Target, a Bacteroidales DNA-directed RNA polymerase sigma-70 factor (possibly a single domain): MKKFNDRLLLELLKKDDEKAFSLLFESYYVPLCRYARLILKSEQPAEEVVMNVFIHIWENRTRIGIKSSLCAYLFRSVRNRCINYLRDNGPSVYLSDVMVELCCEENRDMEVEELNHFIEEAILSLPDKCRDVFLKSRNEEMSNREIAEQLNISVKTVEAQITKALKAIRSYITDKMVLLCMFF

Starting minibinder, 67 residues: SKRREFFKSLGDFINRLFDMAENGDVDPEKIERIAEDFIQESSAEYGINPESLRKLVENLIKIIFLQ

This is the structural model for those sequences.
Amino acid sequence: MKKFNDRLLLELLKKDDEKAFSLLFESYYVPLCRYARLILKSEQPAEEVVMNVFIHIWENRTRIGIKSSLCAYLFRSVRNRCINYLRDNGPSVYLSDVMVELCCEENRDMEVEELNHFIEEAILSLPDKCRDVFLKSRNEEMSNREIAEQLNISVKTVEAQITKALKAIRSYITDKMVLLCMFF
Amino acid sequence: SKRREFFKSLGDFINRLFDMAENGDVDPEKIERIAEDFIQESSAEYGINPESLRKLVENLIKIIFLQ
């Protein structure tokens, strides 16, 4: 799950390993679509751009020279295709604003913003009851006793749900941090 | 690269916070010092906007540590 996985993945792709391609797709599709949606402000074109990046990678897998980061390559590829899409289909004023924003992409604030999205995704991925208890604790600032009374469950059950939520959130963020370390 | 180094540092910081919470190491002054040190070091070393990073760090602390 480290830098070696990045190099191994690329080597397997060069050998036509479809499982390596599926792993690549499963690892990056959602983050890339979110990134493209920020640029294009539309879901369908964003998904199309990202799919075209993956098609291009598969078709050219033996020729692609990725020297530093697979993740940086993927995000840059999506960005460039989004810019091309806006050039062909968007107002020129918006394209100028987008180009200014993308030049600031070398600003590390973008990486921070992406992690905030992963935190939100981790919470949304919790089982419904677990998420409900967790949000009451952290967003509504309710004590464990107050939550227990409102939901008609024991304080011990509330504590167990919060512990379960934290373990799941940690696992989710840890997996995404591995991706960020590999890719940025 | 500096970007990769930042994410490695950020990952280490996040894991440290979770480890502290799991071990019952929840002294607010200690947590704040660790967080402030990380924010200052990251801003100086990697050029990260300290206000953006502070918002992330405050969100992490709110998520990880019990009120």

The site was a largely helical surface of the target, where nonpolar residues such as Leu115, Ile119, Phe134 and Met177 lay alongside charged ones, including Asp109, Arg138 and Arg170. The binder met it mainly with its first and third helices. All structures and binding outcomes were computed, and none was measured in the laboratory.

## Design 1: p.Tyr46Arg + p.Ile64Phe

Binder Tyr46 made a backbone hydrogen bond with target Arg108, and binder Ile64 grazed target Arg138 and Leu166. The prediction was that these changes greatly weakened binding. No reliable bound arrangement emerged, and the loss could not be assigned to either change.

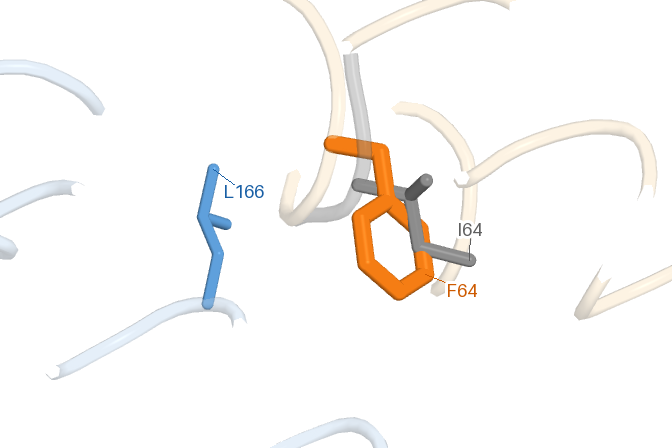
The p.Ile64Phe change near target Leu166, with the old side chain gray, the new one orange and target residues blue. These views use one predicted model apiece and draw its polar contacts as dashes; a bond that most other predictions lack is treated as absent in the text.

## Design 2: p.Asn49Arg

Asn49, in a binder loop, lay against target Asp109 and hydrogen-bonded to it. With p.Asn49Arg in place, predicted binding stayed level. Arginine formed a salt bridge and a backbone hydrogen bond with Asp109, apparently exchanging one polar interaction for others of similar worth.

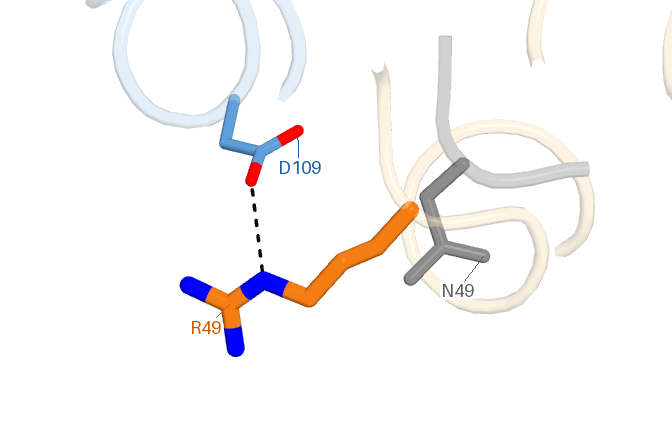
The p.Asn49Arg change beside target Asp109.

## Design 3: p.Phe18Ala

Phe18, in the binder's first helix, rested against target Arg170. In the p.Phe18Ala variant, modelled recognition of the target was far poorer. The binder could not be placed reliably, suggesting that a methyl group could not supply the ring's broad contact surface.

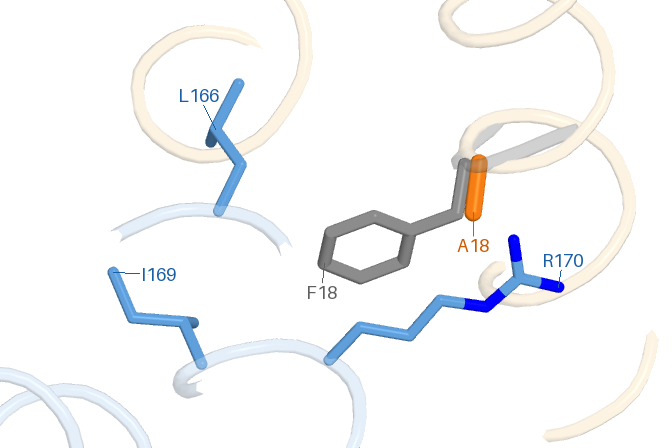
The p.Phe18Ala variant laid onto the earlier pose, with target Leu166, Ile169 and Arg170.

## Design 4: p.Ile64Thr

Ile64, in the binder's third helix, made only glancing contact with target Arg138 and Leu166. Under p.Ile64Thr, expected affinity moved downward. Threonine grazed the same residues, but binder Phe7 lost target Phe184 and binder Asn49 lost target Asp109. The smaller, more polar side chain may have altered how the binder sat. The starting sequence remained the best design so far.

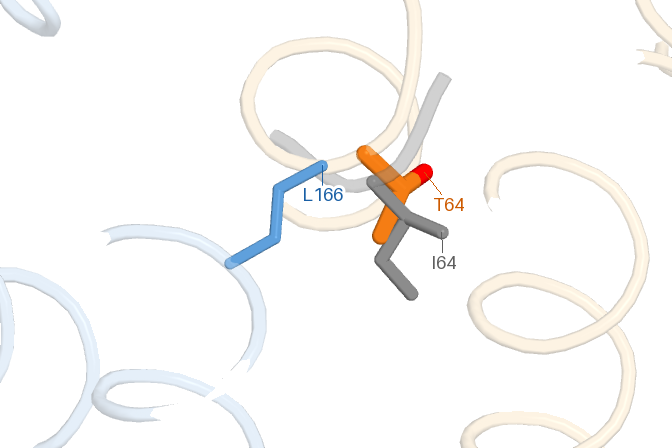
The p.Ile64Thr change near target Leu166.

## Design 5: p.Arg4Phe + p.Phe6Trp

In the binder's first helix, Arg4 brushed target Cys181 and Phe184, while Phe6 lay against target Val112. The pair was predicted to leave binding essentially unchanged. Phe4 settled against Cys181 and Trp6 kept the Val112 contact, so the added aromatic surface seemed tolerated but unrewarded.

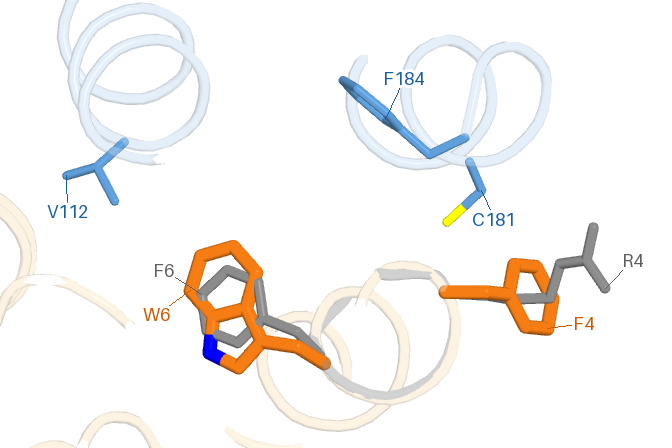
The p.Arg4Phe + p.Phe6Trp changes near target Val112, Cys181 and Phe184, with the old binder laid onto the new pose.

## Design 6: p.Leu66Pro

Leu66, in the binder's C-terminal loop, lightly touched target Ser137, Arg138 and Asn144. With p.Leu66Pro in place, computed binding rose. Proline only skimmed Arg138, and the hydrogen bonds from binder Tyr46 to target Arg108 and binder Asn49 to target Asp109 disappeared. These contacts did not explain the gain, although proline may have stiffened the tail in a useful shape. The change was carried forward into the best design so far.

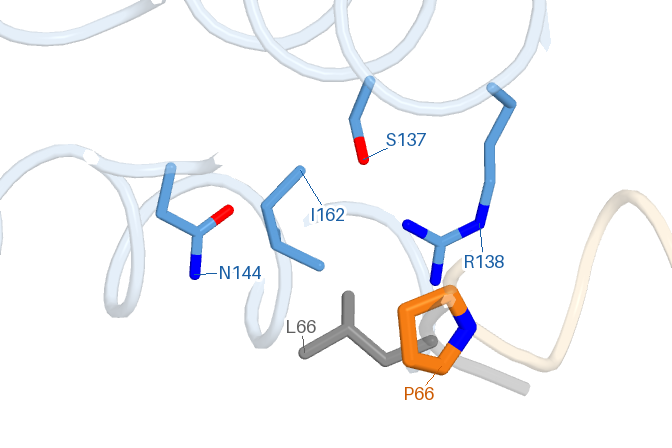
The p.Leu66Pro change with target Ser137, Arg138, Asn144 and Ile162.

## Design 7: p.Phe18Glu

Binder Phe18 now lay against both Leu166 and Arg170 of the target. In the p.Phe18Glu variant, predicted recognition was much poorer. Glutamate formed a salt bridge with Arg170 but lost Leu166. Binder Asp19 and Glu22 lost their own salt bridges to Arg170, and binder Ile14 shifted from target Ile173 to Arg170. Together with the alanine result, this suggested a need for nonpolar bulk that a complementary charge could not meet.

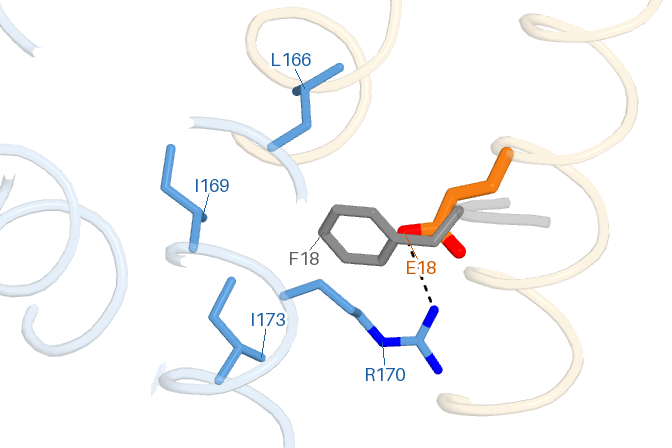
The p.Phe18Glu change with target Leu166, Ile169, Arg170 and Ile173.

## Design 8: p.Arg3Met + p.Phe7Leu

Binder Arg3 contacted target Phe184 and formed a salt bridge with target Glu111, while binder Phe7 touched target Glu111, Met177 and Leu180. Under these changes, modelled affinity moved upward. Both positions let go of Glu111. Met3 lay against Phe184, Leu7 reached Met177, Leu180, Cys181 and Phe184, and binder Arg4 gained contact with Phe184, including a hydrogen bond to its backbone. Flexible nonpolar side chains probably fitted this hydrophobic patch better, though neither change was tested alone. Both joined Pro66 in the best design so far.

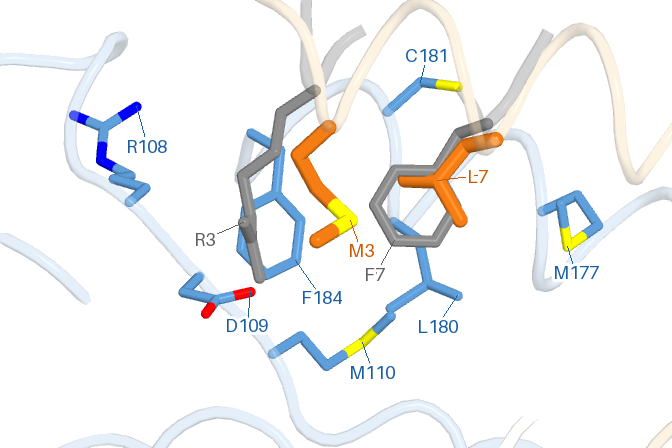
The p.Arg3Met + p.Phe7Leu changes with target residues including Met177, Leu180, Cys181 and Phe184.

## Design 9: p.Lys2Arg + p.Asn15Asp

Binder Lys2 had no persistent target contact, and binder Asn15 hydrogen-bonded to target Arg170. The prediction was that the pair left binding about the same. Arg2 also stayed clear of the target, while Asp15 formed a salt bridge with Arg170. Already paired with binder Asp19 and Glu22, that arginine perhaps gained little from another acid.

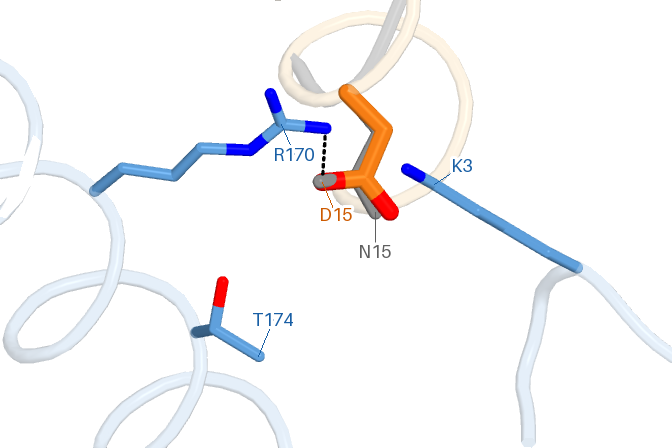
The p.Asn15Asp change with target Lys3, Arg170 and Thr174, the old binder laid onto the new pose.

## Design 10: p.Ser52Glu

Ser52, in the binder's third helix, grazed target Val112. With p.Ser52Glu in place, expected binding held steady. Glutamate hydrogen-bonded to the Val112 backbone. Elsewhere, binder Met3 gained target Met110 and binder Phe18 gained target Ile169, but binder Leu7 lost target Cys181. The new bond may only have repaid the cost of stripping water from a charged group.

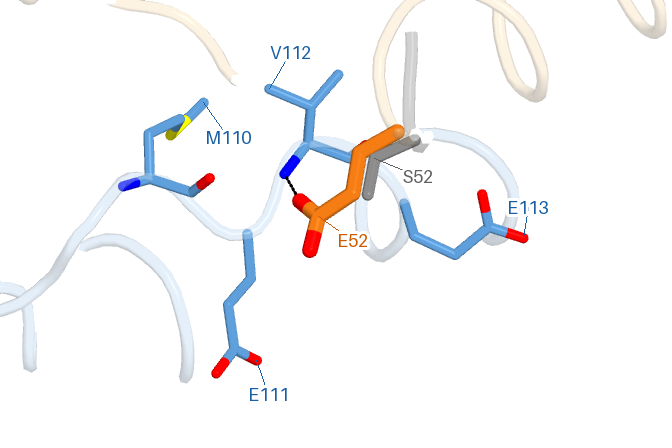
The p.Ser52Glu change beside target Met110, Glu111, Val112 and Glu113.

## Design 11: p.Gly11Ser

Gly11, in the binder's first helix, was in faint contact with target Met177. In the p.Gly11Ser variant, computed recognition was intact. Serine met Met177 more closely, but probably buried too little extra surface to matter.

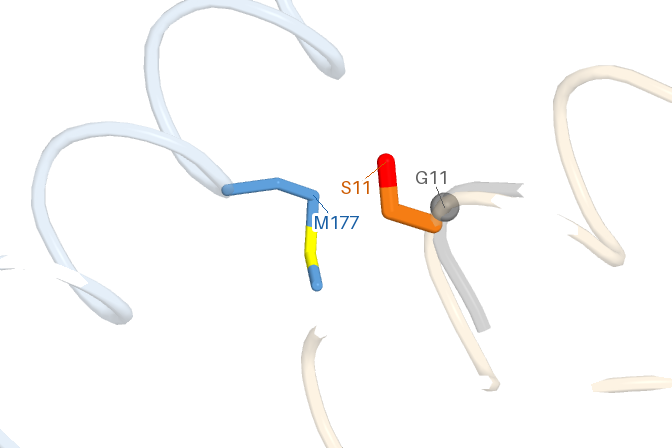
The p.Gly11Ser change beside target Met177.

## Design 12: p.Lys62Leu + p.Phe65Pro

Binder Lys62, in the third helix, and Phe65, in the following loop, each made a backbone hydrogen bond with target Arg138. Under these changes, predicted affinity declined. Pro65 kept its bond, whereas Leu62 only brushed target Arg138 and Asn139. Binder Ile63 lost target Ile169, although binder Phe18 gained it and binder Leu10 gained target Leu115. The end of the helix may have shifted, and either change could have been responsible.

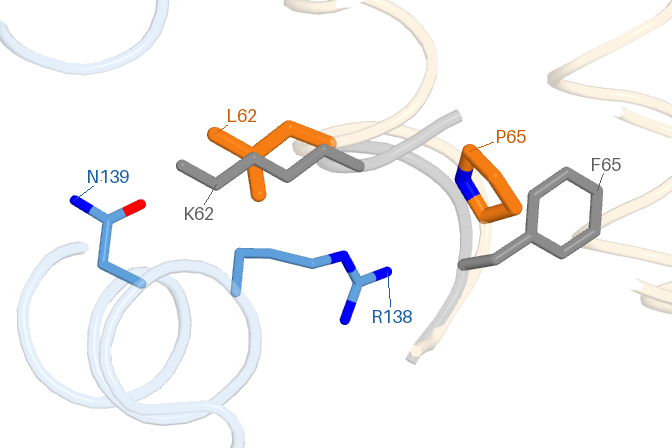
The p.Lys62Leu + p.Phe65Pro changes near target Arg138 and Asn139.

## Design 13: p.Phe6His + p.Ile64Ala

Binder Phe6 lay against target Val112, and binder Ile64 now made a backbone hydrogen bond with target Arg138. These changes were predicted to weaken binding. His6 left Val112 and hydrogen-bonded to target Glu111, while Ala64 lost the Arg138 bond and only skimmed that residue and Leu166. New contacts elsewhere did not compensate. The result echoed p.Ile64Thr, but the lost nonpolar contact at position 6 could also have contributed.

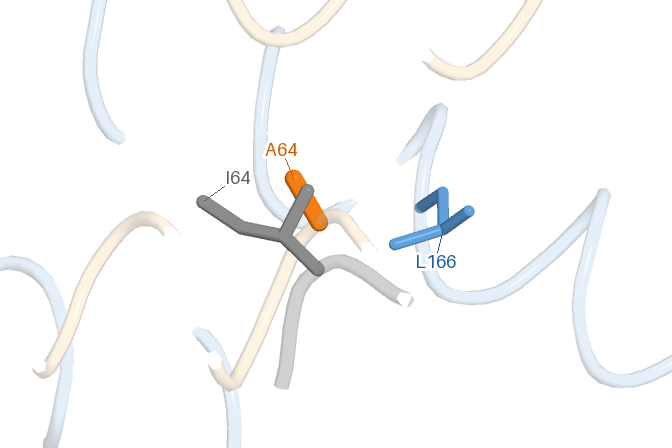
The p.Ile64Ala change near target Leu166.

## Design 14: p.Ile63Val

Ile63, in the binder's third helix, sat against target Ile119, Phe134 and Ile169 and made a backbone hydrogen bond with target Arg138. With p.Ile63Val in place, modelled binding stayed level. Valine lost Ile119 but kept the rest, and binder Phe18 gained Ile169. The pocket apparently accepted a slightly smaller aliphatic group.

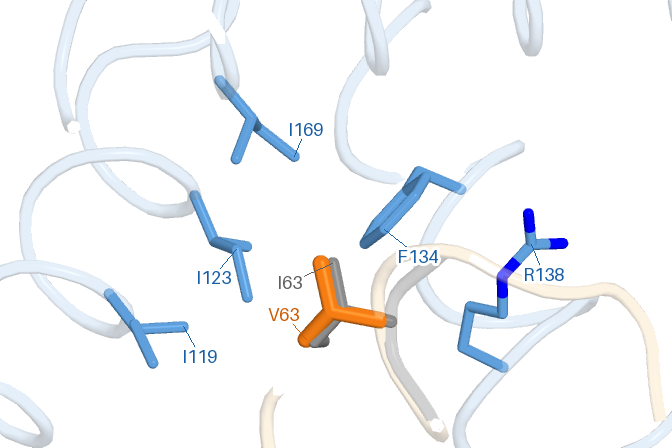
The p.Ile63Val change with target Ile119, Ile123, Phe134, Arg138 and Ile169.

## Design 15: p.Asn15Ile + p.Gln67His

Binder Asn15 hydrogen-bonded to target Arg170, and the binder's terminal Gln67 lay against target Glu141. In this variant, predicted recognition was preserved. His67 kept the Glu141 contact, while Ile15 only grazed target Arg170 and Thr174. Together with design 9, this suggested that the hydrogen bond at position 15 was dispensable.

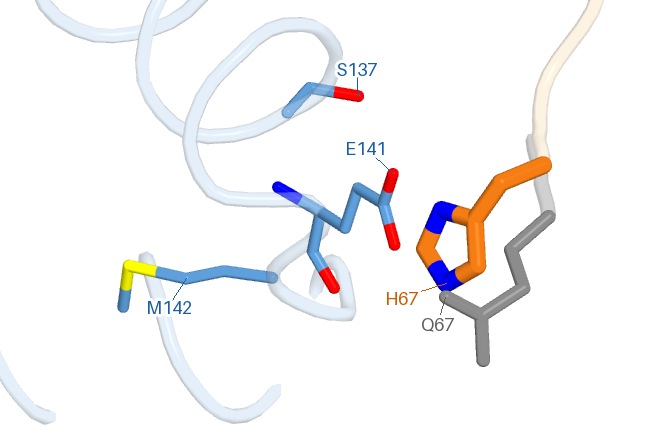
The p.Gln67His change near target Ser137, Glu141 and Met142.

## Design 16: p.Ile63Leu

Binder Ile63 occupied the target pocket lined by Ile119, Phe134 and Ile169. Under p.Ile63Leu, expected affinity did not move appreciably. Leucine kept those contacts and the backbone bond with target Arg138, and also reached target Ile123. As with valine, nonpolar character seemed to matter more than exact shape.

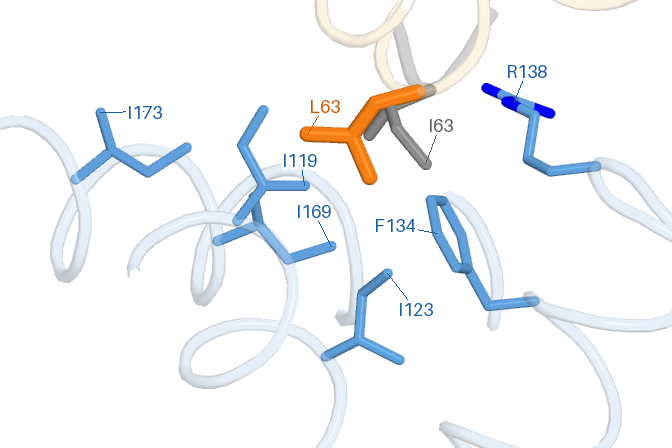
The p.Ile63Leu change with target Ile119, Ile123, Phe134, Arg138, Ile169 and Ile173.

## What the predictions favored

The best design overall was design 8, carrying p.Arg3Met + p.Phe7Leu + p.Leu66Pro. It was predicted to bind far better than the starting sequence, with a confidently modelled interface.

Final sequence: SKMREFLKSLGDFINRLFDMAENGDVDPEKIERIAEDFIQESSAEYGINPESLRKLVENLIKIIFPQ

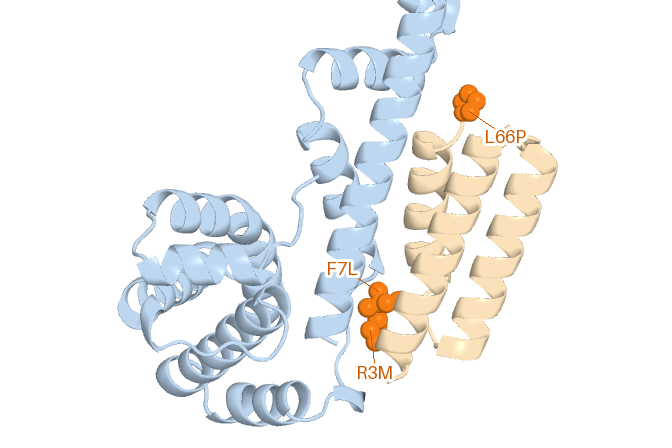
The final complex, with the target pale blue, the binder pale orange and side chains that differ from the start as orange spheres.

Along the binder's first helix, the predictions favored a nonpolar face: Met3 and Leu7 together at the target patch running from Met177 to Phe184, Phe6 on target Val112, Leu10 on target Met177 and Ile14 on target Ile173. Position 18 favored a large hydrophobic ring against target Leu166 and Arg170, with binder Asp19 and Glu22 pairing with that arginine.

In the third helix, binder Leu56 and Leu60 covered target Val112, Leu115, Asn116 and Ile119, and position 63 accepted isoleucine, valine or leucine against target Phe134 and Ile169. The backbone of binder residues 62 to 65 hydrogen-bonded to target Arg138, with isoleucine preferred at 64 and proline at 66.

The predictions argued against shrinking or charging Phe18, replacing Ile64, or combining Leu62 with Pro65. New salt bridges or hydrogen bonds at binder positions 15, 49 and 52 brought no computed gain.